Variants of a minibinder against a Tlde1 domain-containing protein

Target, a Tlde1 domain-containing protein from Pseudomonadota: MAWVYRQNTGELYHNGRLVTRGYSGKGQHKNNPASQSVRGLGPIPRGQYTIGSYTSSKGPMTIILEPSRANHMYGRDAFRIHGDSLRDPGNASEGCIILGPNVRRDIINSTDRELVVE

Starting binder, 94 residues: MLSKKQIEKLAKKIADEISLFIAEVLKMGIDPKSGKPFKLEDLDVDGIVEMYSDGFISVYAKDKDVKVSLKDQNKIKSKVRKRIINFKAFLKNN

Computed backbone of the complex, before any changes:
């Protein structure tokens, strides 16, 4: 069982069920698969990630994502799941997945530690 | 067309999610984007309401296999905005 993030829609699935919609990337590159190689702007690249521990580095419940060695990361790194900006909503990502607090808590408490970006 | 009760229930769910989001950022006291102290007056109510409502309405529509009319979307957003304005006023007084 795994978490699945749909790159082009921002939809998050768990065990095949649509849970919520978030976003990854900035501006015109937000949720745009054609931009996944664009550092600082494009969405999180497609591939497999291990869901790690969480910190508060990008706000409460900032979840660390560790890409599989098989992923094509285009020289991009430091991917996380974190919360949005209150001052500038919709513009908190330079490639991290932005999700609300309830779903971030669910991910942290889940035994499913695999995320697939498609 | 959504019923009045469906609209109110969805608006409450969206407003509760936004309220949790506001509360988690206020608990930190620092805007994660700027690194500067976050003040309640900096809250972009219209931007937050629009974006969160669009997202939750989209999920609702897909889950229920229905379309949500622009009229119903506007009703939902109006109720969400009112709830968030009241929540902001509550926070300012505490």

Binder helix 1 lay against target Pro60, Pro101, Asn102 and Arg104. The following loop wrapped the target loop around Leu86 and Arg87, and helix 2 ran from target Pro89 to the strands bearing Glu11, Leu18 and Arg21. All structures and outcomes here were computed, not measured.

Mutant 1. Binder methionine 28, which rested on target Gly59 and Pro60 from helix 1, was changed to tyrosine. The complex was predicted to be far less tight than with the starting design. No reliable binding position emerged, but a rigid ring may have fitted this loop less well than a flexible chain.

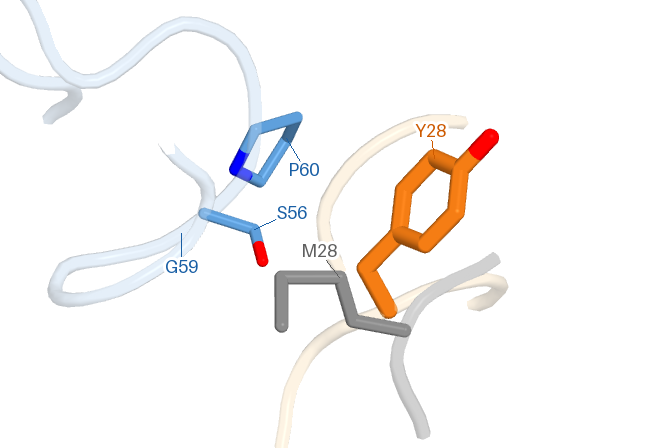
Methionine 28 to tyrosine near target Ser56, Gly59 and Pro60, with the old side chain gray, the new one orange and target residues blue. Dashes in these pictures mark polar contacts in a single prediction; the discussion ignores those that don't recur across predictions.

Mutant 2. Binder glutamate 17, a helix 1 residue hydrogen-bonded to target Asn102, was changed to glutamine. The prediction was that binding would be severely compromised. The binder could not be placed with confidence. Glutamine is similar in size and can also hydrogen-bond, so the negative charge probably mattered.

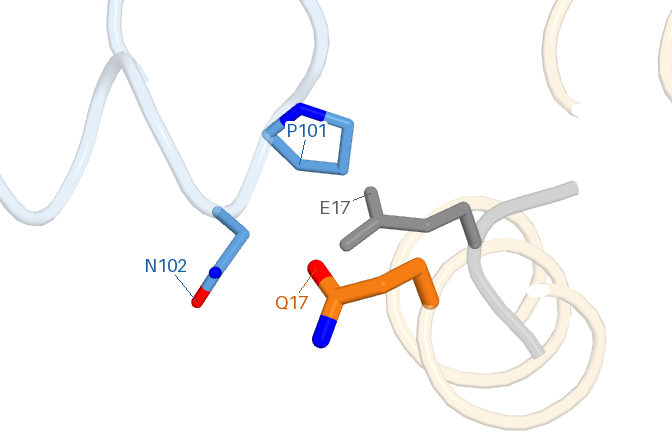
Glutamate 17 to glutamine near target Pro101 and Asn102.

Mutant 3. Binder glutamate 17, the partner of target Asn102, was next changed to phenylalanine. The modelled grip loosened greatly. The arrangement of the complex was again uncertain. Like glutamine, the ring removed the charge, and it could offer no hydrogen bond either.

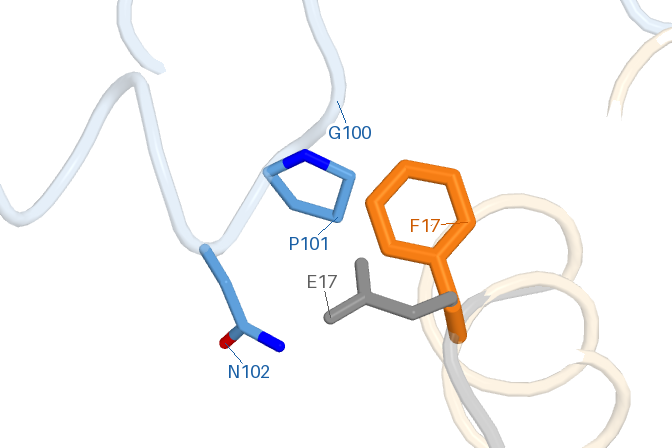
Glutamate 17 to phenylalanine, overlaid on the earlier design's pose, near target Gly100, Pro101 and Asn102.

Mutant 4. Binder aspartate 63, in helix 2 and without a lasting target contact, was changed to threonine. Predicted affinity improved, and this became the best design so far. Thr63 leaned on target Leu18, which probably suited its methyl group better than a carboxylate. Elsewhere, binder Pro32 reached target Gly59, and the backbone of binder Pro37 hydrogen-bonded to target Arg87.

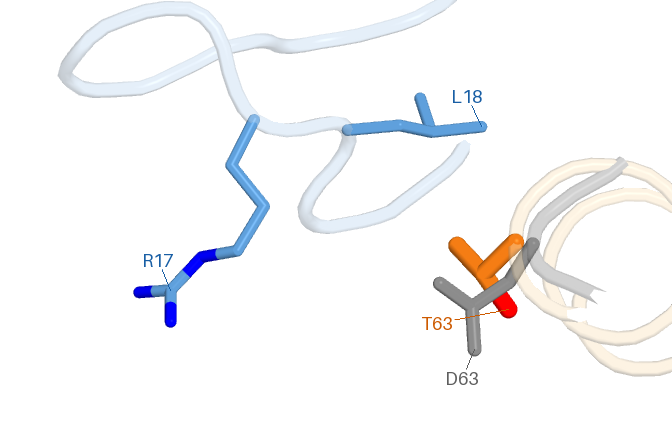
Aspartate 63 to threonine near target Arg17 and Leu18.

Mutant 5. Binder lysine 62 in helix 2, which lay along target Leu18 and formed a salt bridge with Glu11, was changed to histidine. A large impairment was predicted. His62 still met Leu18, but the salt bridge went, as did the contact of binder Thr63 with Leu18. Histidine, shorter and mostly neutral, was probably a poor partner for Glu11.

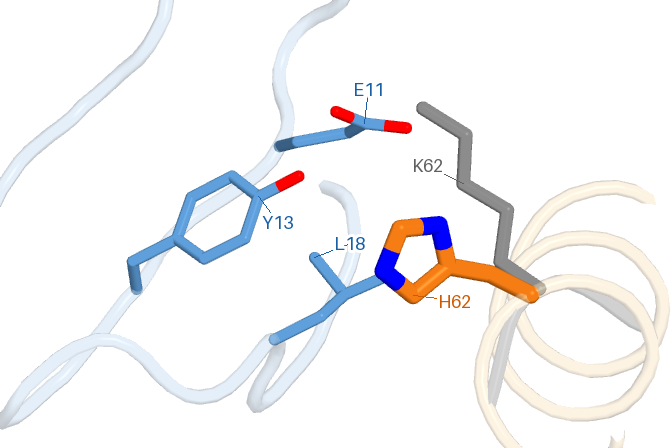
Lysine 62 to histidine near target Glu11, Tyr13 and Leu18.

Mutant 6. Binder glutamate 24 in helix 1, which touched target Pro60 and formed a salt bridge with Arg104, was changed to phenylalanine. The computed complex was less tight than with the best design so far. The ring met target Pro60, Met61 and Pro101 but gave up the salt bridge. Binder Ile22, Met28 and Asp31 lost contacts with target Leu86, Gly59 and Ser85 respectively, suggesting that its bulk shifted the binder.

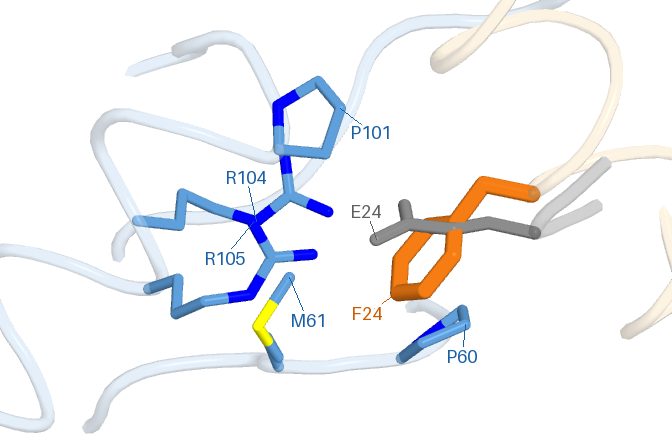
Glutamate 24 to phenylalanine near target Pro60, Met61, Pro101 and Arg104.

Mutant 7. Binder lysine 62, which spanned target Glu11 and Leu18, was changed to phenylalanine. Binding was expected to suffer. Phe62 kept only Leu18, while binder Val59 slipped off target Arg21 and binder Thr63 off Leu18. The penalty was smaller than with histidine, but both results pointed to a need for positive charge beside Glu11.

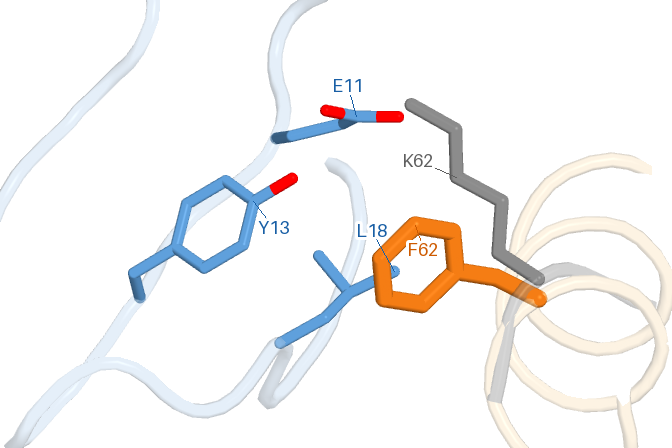
Lysine 62 to phenylalanine near target Glu11, Tyr13 and Leu18.

Mutant 8. Binder serine 58 in helix 2, hydrogen-bonded to target Arg21, was changed to histidine. The predicted grip stayed about the same, and serine was retained. His58 lay against Arg21 and hydrogen-bonded to both it and target Glu11. Lost contacts of binder Ile22 with target Leu86 and of binder Val59 with Arg21 may have offset that gain.

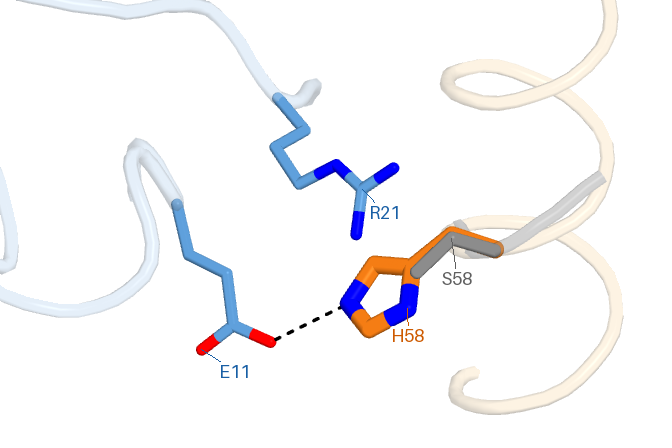
Serine 58 to histidine near target Glu11 and Arg21.

Mutant 9. Binder isoleucine 22, which met target Leu86 from helix 1, was changed to asparagine. Computed affinity fell. Asn22 still reached Leu86, although binder Pro32 left target Gly59. A polar amide was presumably a poorer neighbor for leucine than a hydrocarbon side chain.

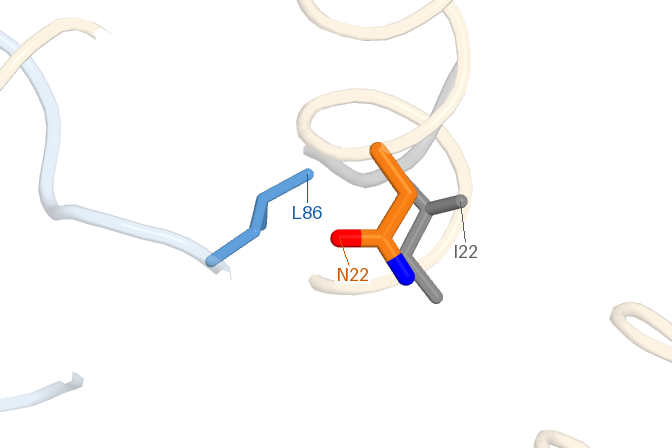
Isoleucine 22 to asparagine near target Leu86.

Mutant 10. Binder glutamate 24, in contact with target Pro60 and paired with Arg104, was changed to leucine. An improvement was predicted, and the change was carried forward with Thr63. Leu24 kept Pro60 without the salt bridge. Binder Asp31 lost its hydrogen bond to target Ser85, and binder Lys33 no longer rested on Ser85 or Asn91. The salt bridge was apparently dispensable, and leucine may have supplied a nonpolar surface for Pro60 without phenylalanine's bulk.

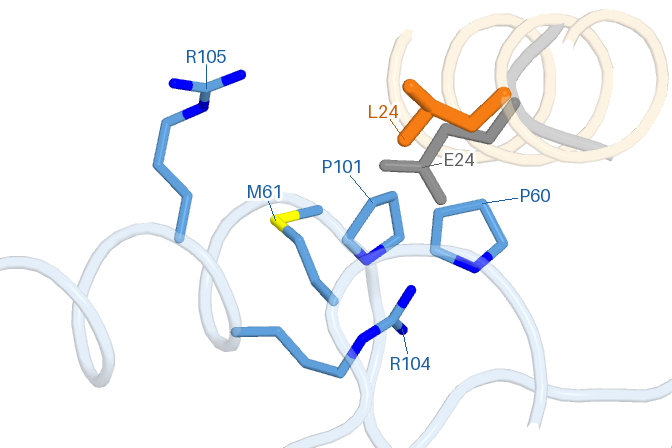
Glutamate 24 to leucine near target Pro60, Met61, Pro101 and Arg104.

Mutant 11. Binder valine 59 in helix 2, seated on target Leu18, Thr20 and Arg21, was changed to methionine. This mutant was predicted to bind far less tightly than the best design so far. Its position on the target was unresolved. The longer side chain may have lacked room between the helix and the target strand.

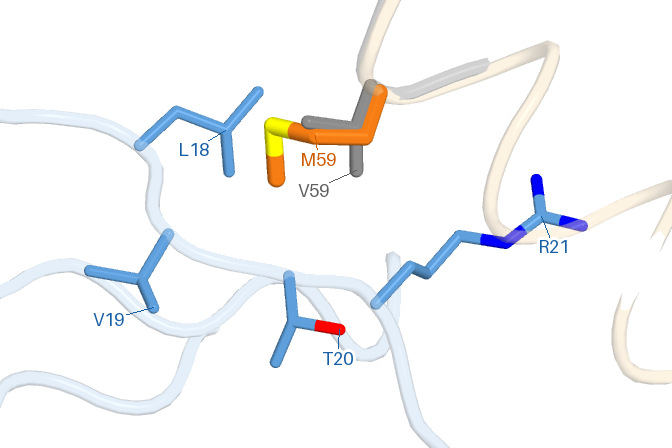
Valine 59 to methionine, overlaid on the earlier design's pose, near target Leu18, Val19, Thr20 and Arg21.

Mutant 12. Binder aspartate 42, a loop residue salt-bridged to target Arg87, was changed to glutamate. Binding was expected to be essentially unaffected, so aspartate stayed. Glu42 only grazed target Leu86 and Arg87, and binder Met28 left target Gly59. This salt bridge probably contributed little.

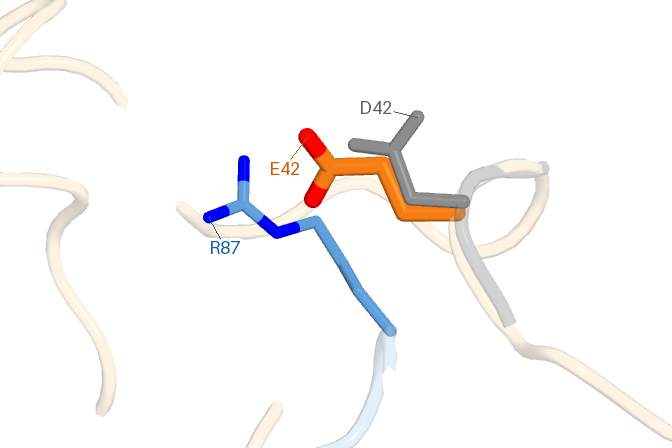
Aspartate 42 to glutamate near target Arg87.

Mutant 13. Binder aspartate 54, which just brushed target Arg21 from helix 2, was changed to glutamine. The modelled grip loosened sharply. Gln54 made no persistent contact. Binder Leu24 gained target Pro101, but the backbone hydrogen bond between binder Asp44 and target Leu86 disappeared, and binder Asp42 and Met51 no longer rested on target Arg87 and Tyr23 respectively. Attraction between the acid and Arg21 may have helped align the binder, though so faint a contact did not explain the size of the loss.

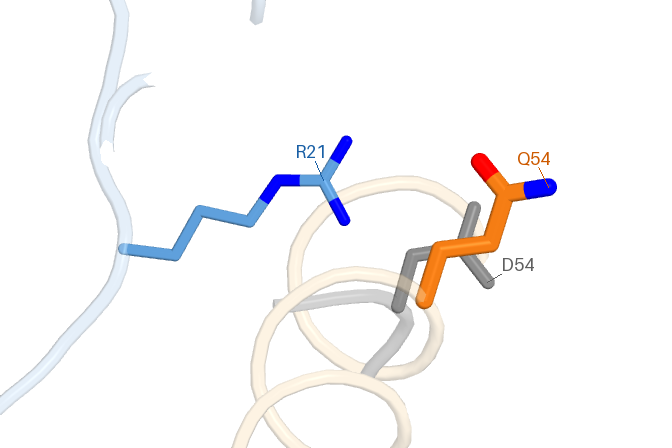
Aspartate 54 to glutamine near target Arg21.

Mutant 14. Binder isoleucine 48 in helix 2, then touching target Pro89, was changed to valine. Predicted affinity rose, making this the best design so far. Val48 met both target Leu86 and Pro89, binder Asp31 regained its hydrogen bond to target Ser85, and binder Pro32 reached target Asp84. The smaller side chain perhaps let this target loop settle closer. That seemed to outweigh the contacts lost by binder Glu17, Met28 and Thr63 with the target's Asn102 backbone, Gly59 and Leu18 respectively.

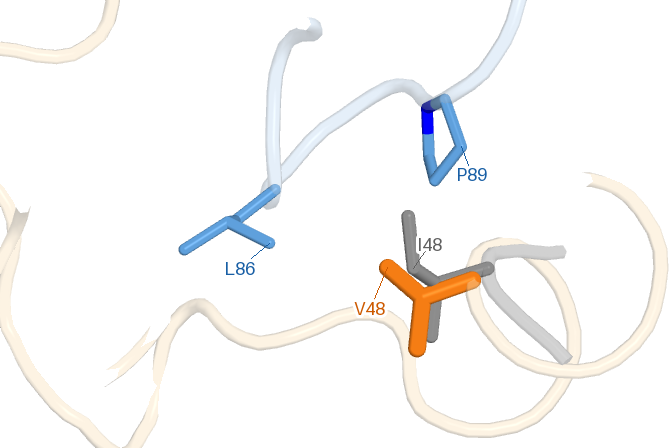
Isoleucine 48 to valine near target Leu86 and Pro89.

Mutant 15. Binder threonine 63, by now only skimming target Leu18, was changed to serine. The prediction was a wash, and threonine stayed. Ser63 was equally marginal, while binder Ile22, Asp31 and Pro32 lost contacts with target Leu86, Ser85 and Asp84 respectively. The methyl group seemed unimportant in this design, so the earlier gain here may have come partly from removing aspartate.

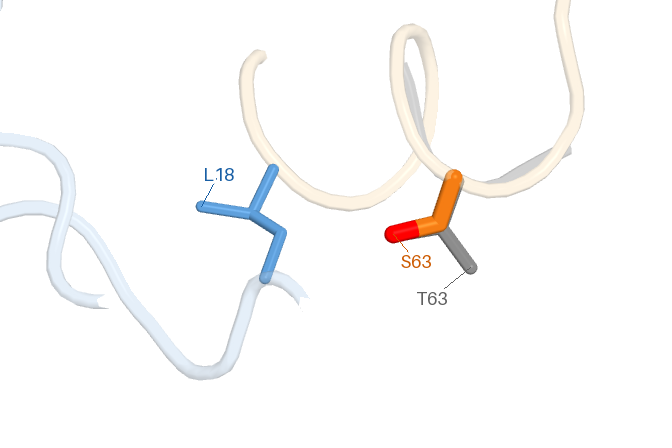
Threonine 63 to serine near target Leu18.

Mutant 16. Binder tyrosine 52 in helix 2, in glancing contact with target Asp84 and Pro101, was changed to valine. The computed complex was much weaker than with the best design so far. No dependable placement was found, and the old contacts were too slight to explain why. The ring may have supported the binder's own fold.

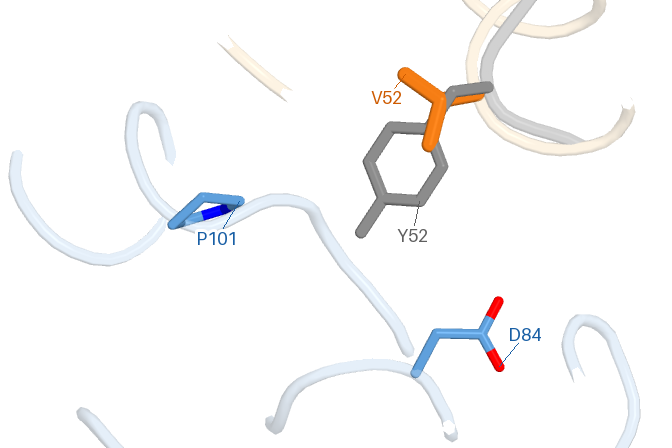
Tyrosine 52 to valine, overlaid on the earlier design's pose, near target Asp84 and Pro101.

Mutant 17. Binder glycine 55 in helix 2, which scarcely reached target Arg21, was changed to histidine. Binding was expected to remain about level, and glycine was kept. His55 lay on target Arg21 and Gly22 and hydrogen-bonded to the Arg21 backbone, while binder Met28 regained target Gly59. These gains may have been cancelled by contacts that binder Asp31, Pro32 and Ser58 lost with target Ser85, Asp84 and Arg21 respectively.

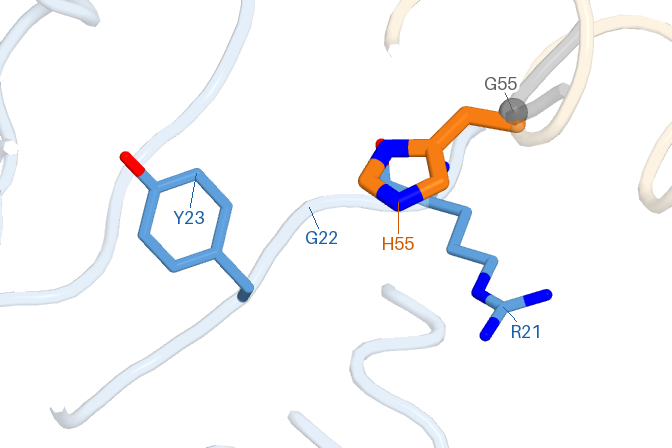
Glycine 55 to histidine near target Arg21, Gly22 and Tyr23.

Mutant 18. Binder phenylalanine 21 in helix 1, nestled among target Gly83, Asp84, Leu86 and Pro101, was changed to glutamate. The predicted grip tightened, and the change was kept. Glu21 retained Pro101 and formed a salt bridge with target Arg104. Binder Glu17 and Met28 recovered the target's Asn102 backbone and Gly59, while binder Asp31 and Pro32 released target Ser85 and Asp84. Arg104 had lost its acidic partner when binder position 24 became leucine, and a new partner probably outweighed the ring's broader packing.

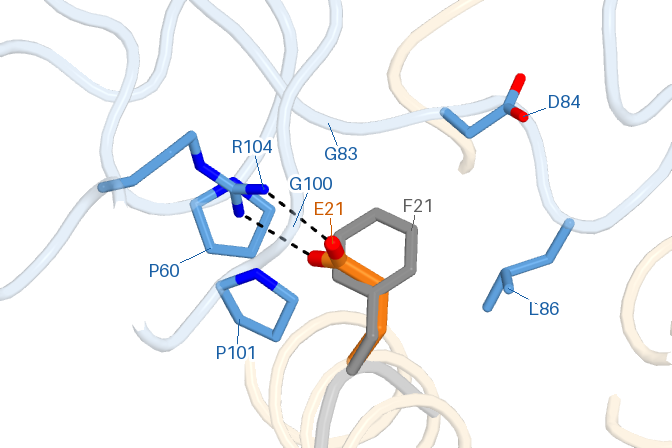
Phenylalanine 21 to glutamate near target Gly83, Asp84, Leu86, Pro101 and Arg104.

Mutant 18 was the best design overall and was predicted to bind far better than the start, with a confidently modelled interface. It combined aspartate 63 to threonine, glutamate 24 to leucine, isoleucine 48 to valine and phenylalanine 21 to glutamate.

Final binder: MLSKKQIEKLAKKIADEISLEIALVLKMGIDPKSGKPFKLEDLDVDGVVEMYSDGFISVYAKTKDVKVSLKDQNKIKSKVRKRIINFKAFLKNN

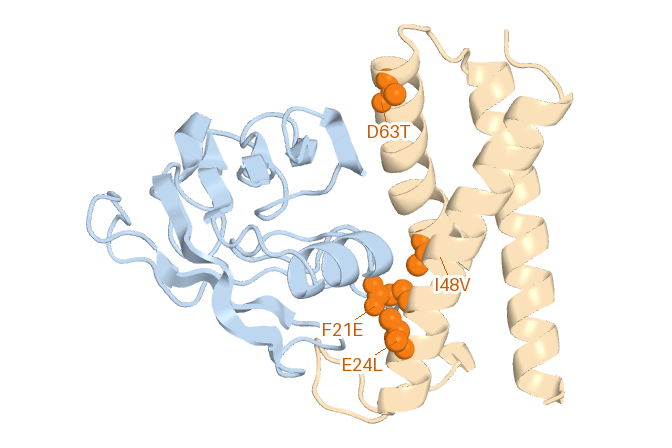
The final complex, with the target pale blue, the binder pale orange and side chains that differ from the start as orange spheres.

In binder helix 1, the predictions favored glutamate at 17 for target Asn102, and glutamate at 21 for target Arg104 when leucine at 24 covered target Pro60. Methionine was preferred to tyrosine at binder 28. Around target Leu86 and Pro89, they favored the nonpolar binder residues Ile22 and Val48, alongside the backbone hydrogen bond from binder Asp44. Along the target strands, they favored a compact valine at binder 59, lysine at 62 for target Glu11, and a small neutral residue at 63. Binder Tyr52 and Asp54 were worth keeping despite their slight contacts, whereas glutamate at 42 and histidine at 55 or 58 brought no predicted gain. The predictions argued against aromatic rings at binder 24 and 28, a longer side chain at 59, a polar one at 22, and loss of charge at 17, 54 or 62.